Student: What are we starting from?

Tutor: The target is ATP synthase F1 subunit epsilon from Bacteroidota, and the binder is a nanobody.

Student: So this is the target: MKLEIITPEQIVFSGEVSLVTVPGTKGRFTILEHHAPIISSLDAGIITYRVDGNDVNIQSGGGFLEMSNNLISIAVESIDE

And this is the starting nanobody: QVQLVESGGGLVQPGGSLRLSCAASRSLSRFARMGWYRQAPGKERESVASHPLGGMPVYADSVKGRFTISRDNAKNTVYLQMNSLKPEDTAVYYCTTLERGADDLSWGQGTQVTVSS

Numbering each chain sequentially, how do they sit together?

Tutor: The structures and binding effects are all computed, not measured, and may be mistaken. The binder's Arg33, Pro52 and Leu98 gather around target Phe64, while its Arg33, Tyr37, Ser47 and Ser50 make polar contacts with target Glu66. The CDR3 loop lies along the target strand from Ile39 to Ser41, with salt bridges to target Lys26 and Glu77.

Student: What does P52I/G55S do in CDR2?

Tutor: It ranks far lower than the start. Binder Pro52 rested against target Phe64 and Ala75, and Gly55 grazed target Thr7 and Pro8. The variant has no reliable pose, so neither mutation can be singled out.

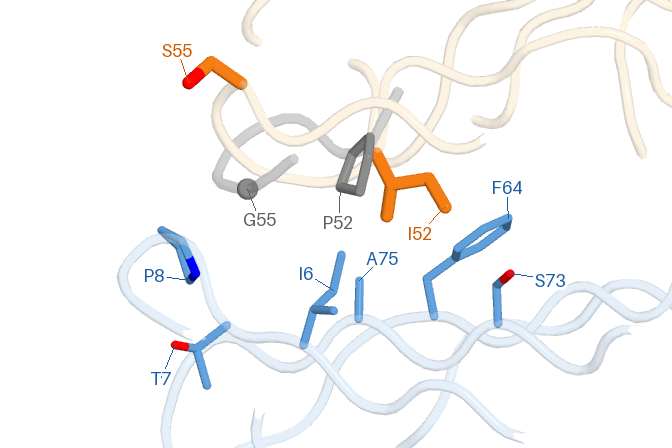
P52I/G55S near target Pro8, Phe64 and Ala75, with old side chains gray, new ones orange and target residues blue. Each close-up shows one of several predicted models, with close polar atoms joined by dashes; the text follows the consensus of the predictions, so the two can differ.

Student: And S50Y/G55R/L105K?

Tutor: Far lower too, with no dependable pose. Binder Ser50 hydrogen-bonded to target Glu66, and Leu105 covered target Ile39. Bulk in CDR2 or charge at a hydrophobic contact could be responsible.

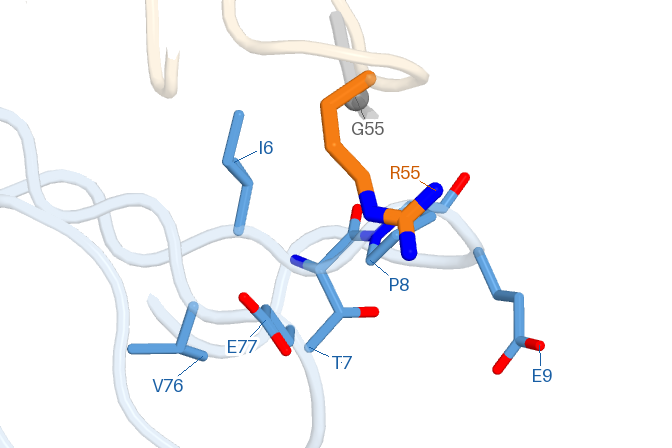
G55R laid onto the earlier pose, near target Pro8, Glu9 and Glu77.

Student: What about D103E?

Tutor: That ranks lower. Binder Asp103 paired with target Lys26 and leaned on Ser40. Glutamate keeps the charge, so its extra length may be the problem, though its placement is uncertain.

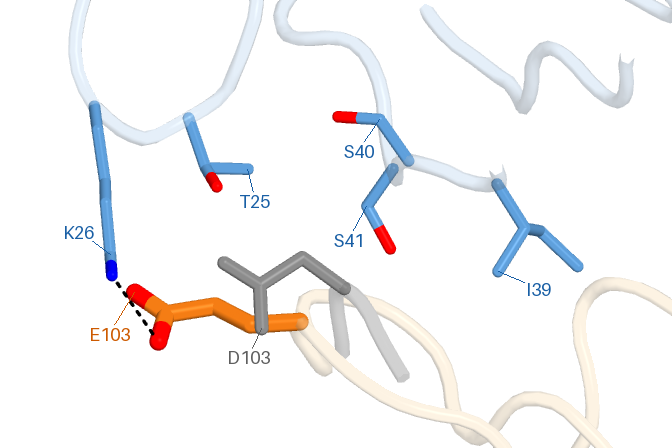
D103E beside target Lys26 and Ser40.

Student: How does R33G/P52A/D103G fare?

Tutor: It ranks far lower and cannot be placed reliably. These smaller residues give up the salt bridges to target Glu66 and Lys26 and offer less surface to Phe64; any of these losses could matter.

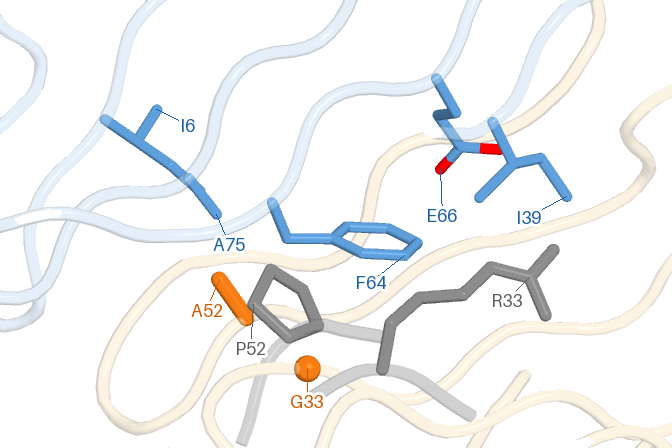
R33G and P52A near target Phe64, Glu66 and Ala75.

Student: And L105V alone?

Tutor: The design ranks far lower, so the start remains the incumbent. Valine is hydrophobic but shorter than leucine and may not reach target Ile39, although no trustworthy pose confirms that.

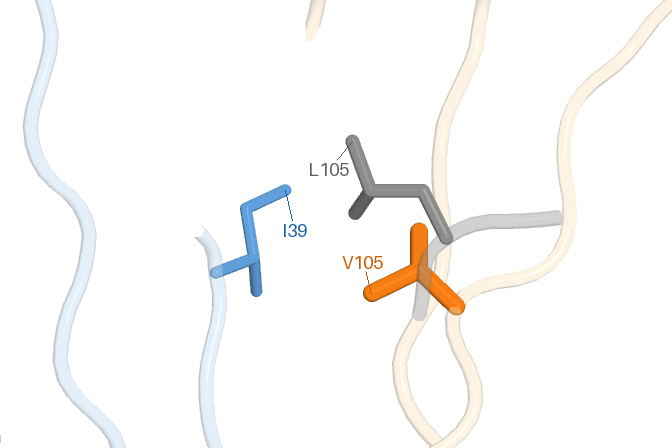
L105V beside target Ile39.

Student: What happens with A32L/A102H?

Tutor: It ranks higher and becomes the incumbent. Binder Ala32 only brushed target Phe64, whereas Leu32 nestles against both Phe64 and Ser41. Binder His102 keeps alanine's backbone hydrogen bonds to that serine, and binder Glu99 gains one. Fuller packing is a plausible reason, but the mutations are not separated.

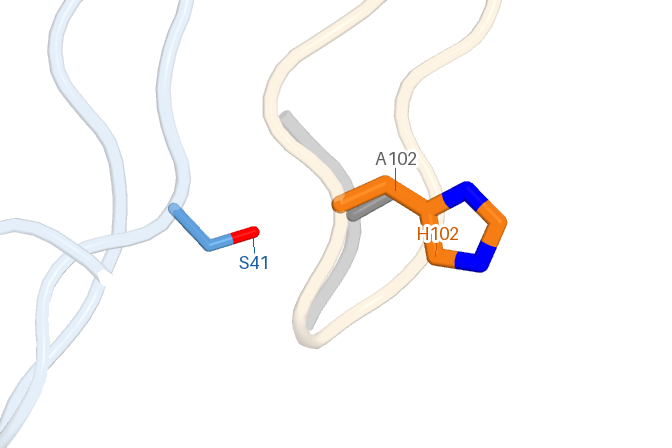
A102H beside target Ser41.

Student: From there, R33K/D103E?

Tutor: Far lower, without a credible pose. Both charges survive, but the groups that reached target Glu66 and Lys26 change shape, suggesting that salt-bridge geometry matters.

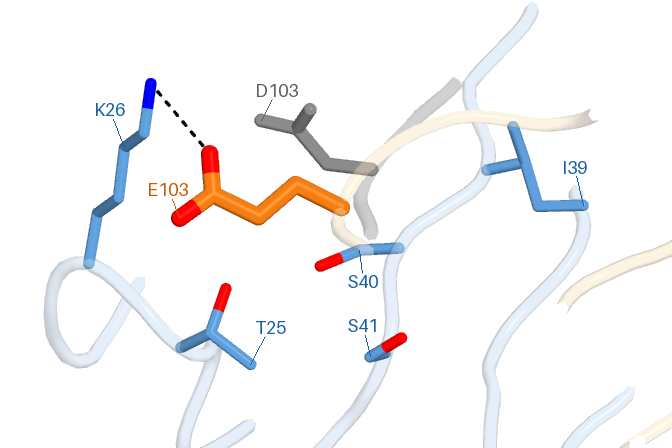
D103E near target Lys26, Ser40 and Ser41.

Student: How about Y59L/L105Y?

Tutor: This also ranks far lower, and its pose is unresolved. Binder Tyr59 hardly met target Leu71, while Leu105 sat against target Ile39. Tyrosine may be too bulky there, though Y59L could contribute.

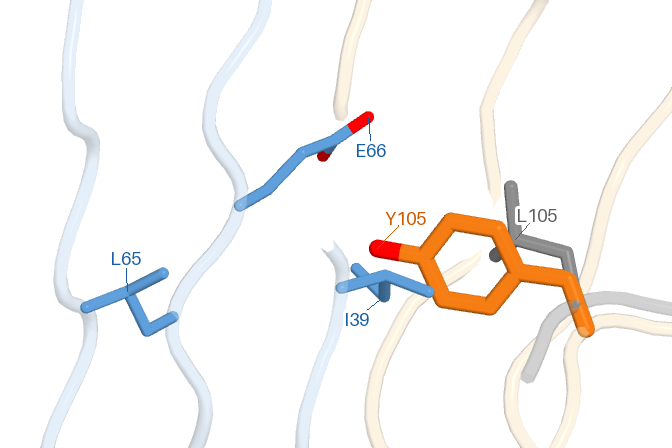
L105Y laid onto the earlier pose, near target Ile39, Leu65 and Glu66.

Student: And R33K by itself?

Tutor: It ranks lower. Like arginine, lysine lies against target Phe64 and pairs with Glu66, but binder Ser47 loses its hydrogen bond to that glutamate, which may explain the drop.

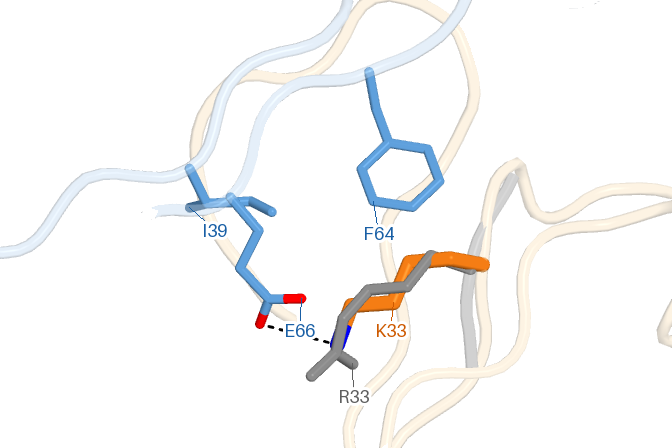
R33K beside target Phe64 and Glu66.

Student: What does V58I do?

Tutor: The design ranks higher, and the mutation is carried forward. Binder Val58 skimmed target Glu4, Leu71 and Ser73; isoleucine settles against target Ile6 and Ser73. Its extra carbon probably fills a small gap.

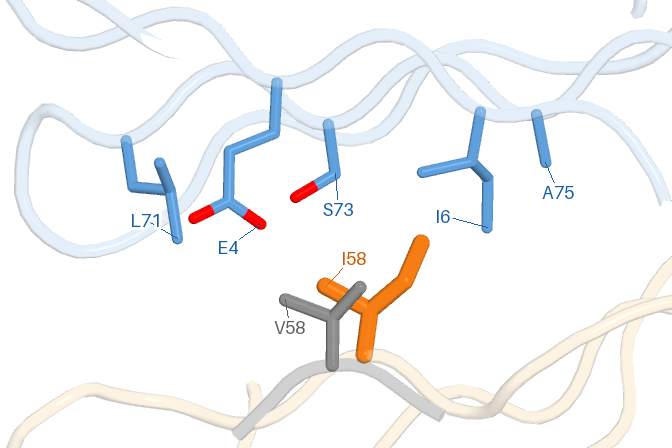
V58I near target Glu4, Ile6, Leu71 and Ser73.

Student: And P52I on this incumbent?

Tutor: It ranks far lower. Isoleucine keeps proline's contacts with target Phe64 and Ala75 and adds Val76 and Glu77, while binder Leu32 reaches target Gly63. These added contacts do not explain the loss.

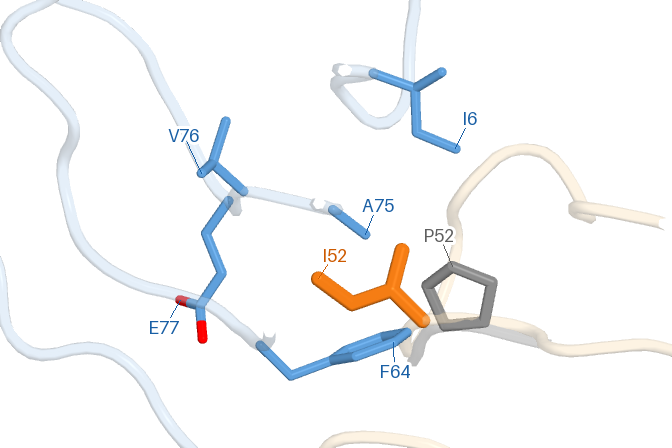
P52I near target Phe64, Ala75, Val76 and Glu77.

Student: What about R33K/P52I/G55S?

Tutor: Together they rank higher and give the new incumbent, although R33K and P52I each lost alone. Binder Lys33 retains target Phe64 and Glu66, Ile52 touches just that phenylalanine, and Ser55 has no lasting contact. Binder Leu53 gains packing against target Pro8 and Phe64, and Leu32 against target Gly63, while binder Ser47 and Ser50 lose their hydrogen bonds to the target. Perhaps replacing the flexible Gly55 lets CDR2 settle differently around Ile52.

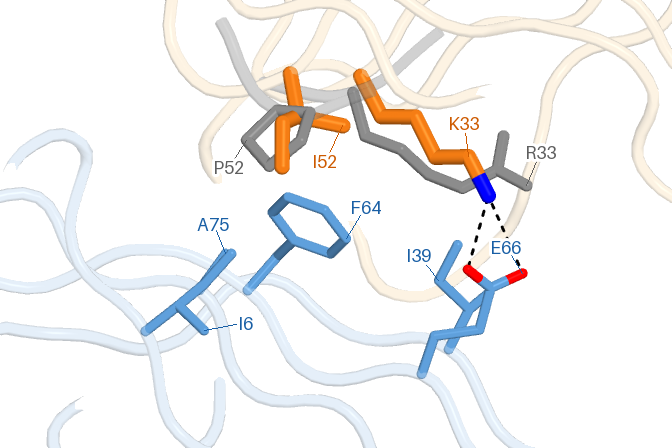
R33K and P52I near target Phe64, Glu66 and Ala75.

Student: How does L32F compare?

Tutor: It ranks about level, so Leu32 stays. Phenylalanine keeps leucine's contacts with target Ser41, Gly63 and Phe64 and adds Glu77, with no evident benefit.

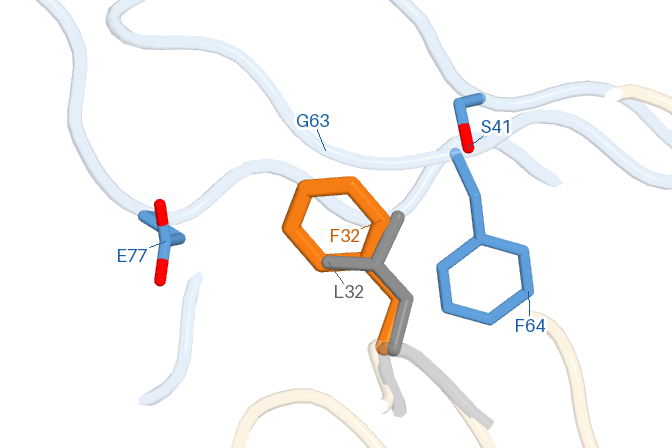
L32F beside target Ser41, Gly63, Phe64 and Glu77.

Student: And the reversal, K33R?

Tutor: Arginine now ranks lower. Both residues contact target Phe64 and Glu66, so the contacts offer no explanation. The preference at this position apparently depends on the surrounding mutations.

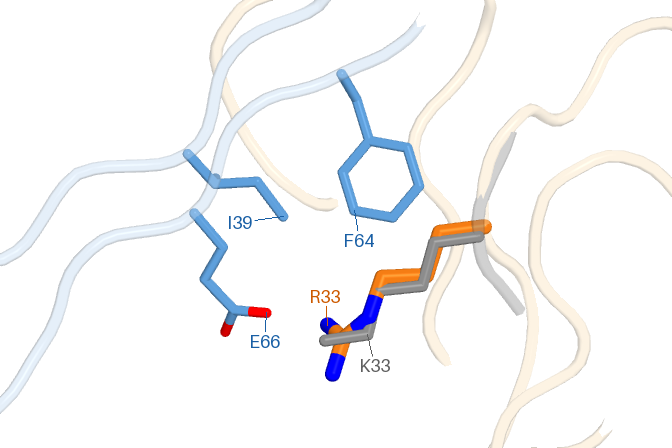
K33R beside target Phe64 and Glu66.

Student: What about H102L?

Tutor: The ranking is essentially unchanged, and His102 is kept. The hydrogen bonds to target Ser41 persist, presumably because they use the binder's backbone. Binder Asp103 loses its salt bridge to target Lys26 at no clear net cost.

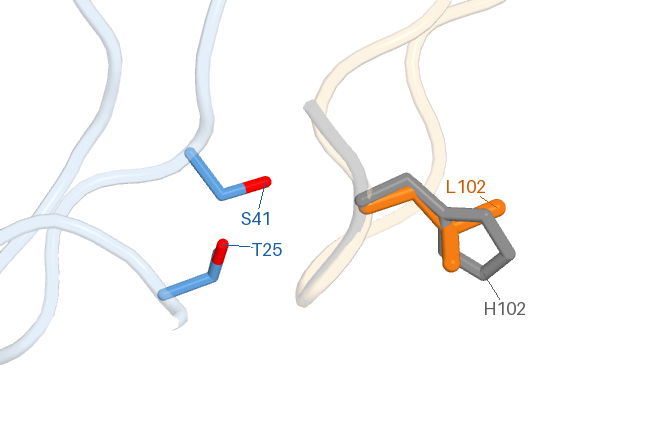
H102L near target Thr25 and Ser41.

Student: And L32Q/E99N/D103Q?

Tutor: That ranks far lower, with no convincing pose. It puts a polar group where leucine met target Phe64, alters a residue whose backbone bonded to target Ser41, and removes the charge facing target Lys26. Their shares are unknown.

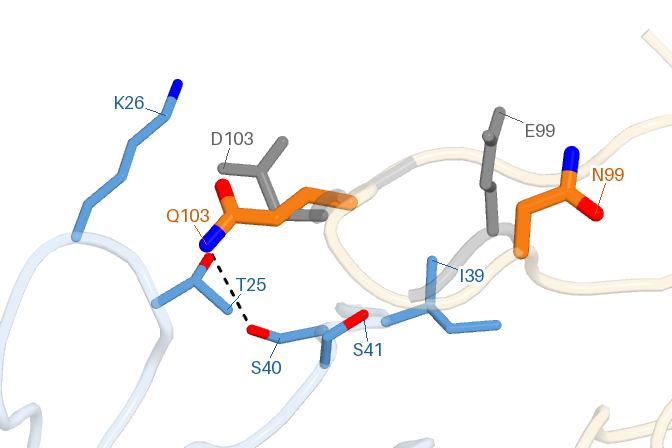
E99N and D103Q near target Lys26, Ser40 and Ser41.

Student: How does L53F/R100K fare?

Tutor: It ranks lower. Phenylalanine adds target Gly63 and Glu77 to leucine's contacts, but binder Leu32 loses its contact with that glycine. Binder Lys100 merely grazes target Ser41, giving up arginine's salt bridge to target Glu77. Those losses may outweigh the added packing.

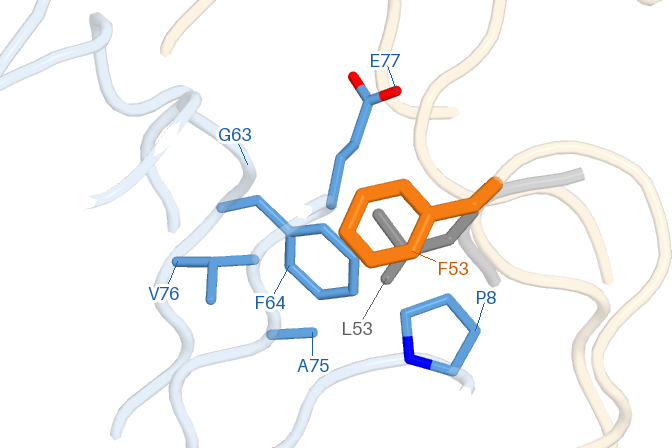
L53F near target Pro8, Gly63, Phe64 and Glu77.

Student: And K33E/L53I/G101N?

Tutor: Far lower, with no reliable placement. Glutamate replaces the lysine paired with target Glu66, so repulsion is plausible. The other mutations could also disturb packing near target Pro8 and the backbone bond to target Ser41.

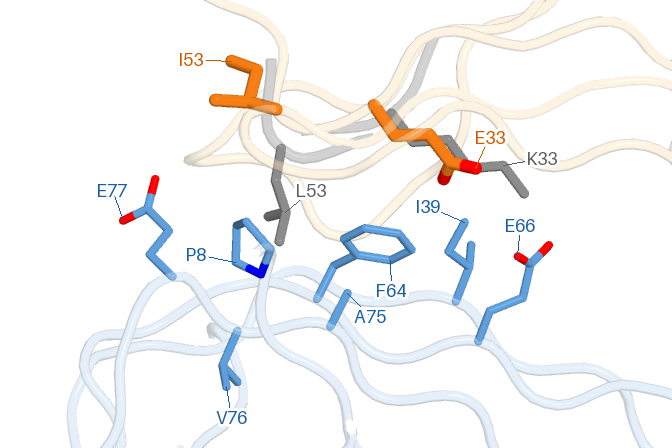
K33E and L53I laid onto the earlier pose, near target Pro8, Phe64 and Glu66.

Student: Which design is best overall?

Tutor: The one carrying A32L/R33K/P52I/G55S/V58I/A102H, which ranks far higher than the start and has a confidently predicted interface: QVQLVESGGGLVQPGGSLRLSCAASRSLSRFLKMGWYRQAPGKERESVASHILGSMPIYADSVKGRFTISRDNAKNTVYLQMNSLKPEDTAVYYCTTLERGHDDLSWGQGTQVTVSS

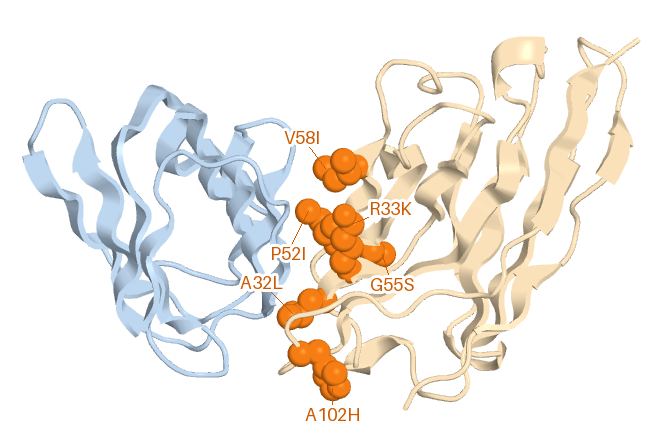
The final complex, with the target pale blue, the binder pale orange and the mutated side chains as orange spheres.

Student: What does this target want from a binder?

Tutor: The predictions favor hydrophobic side chains around target Phe64, supplied by binder Leu32, Ile52, Leu53 and Leu98, with Leu105 against target Ile39 and isoleucine at binder position 58. They favor a positive residue at binder position 33, joined by Tyr37, facing target Glu66, with binder Arg100 facing target Glu77 and binder Asp103 facing target Lys26. CDR3 holds target Ser41 through its backbone, and binder position 102 accepts histidine or leucine.

They disfavor shortening binder Leu105 or lengthening Asp103 and, less certainly, placing an acid at position 33 or a charged or bulky residue at 105. Binder Lys33 and Ile52 are favored only in the combination that includes Ser55, so judge such mutations together, and do not assume that more contacts mean stronger predicted binding.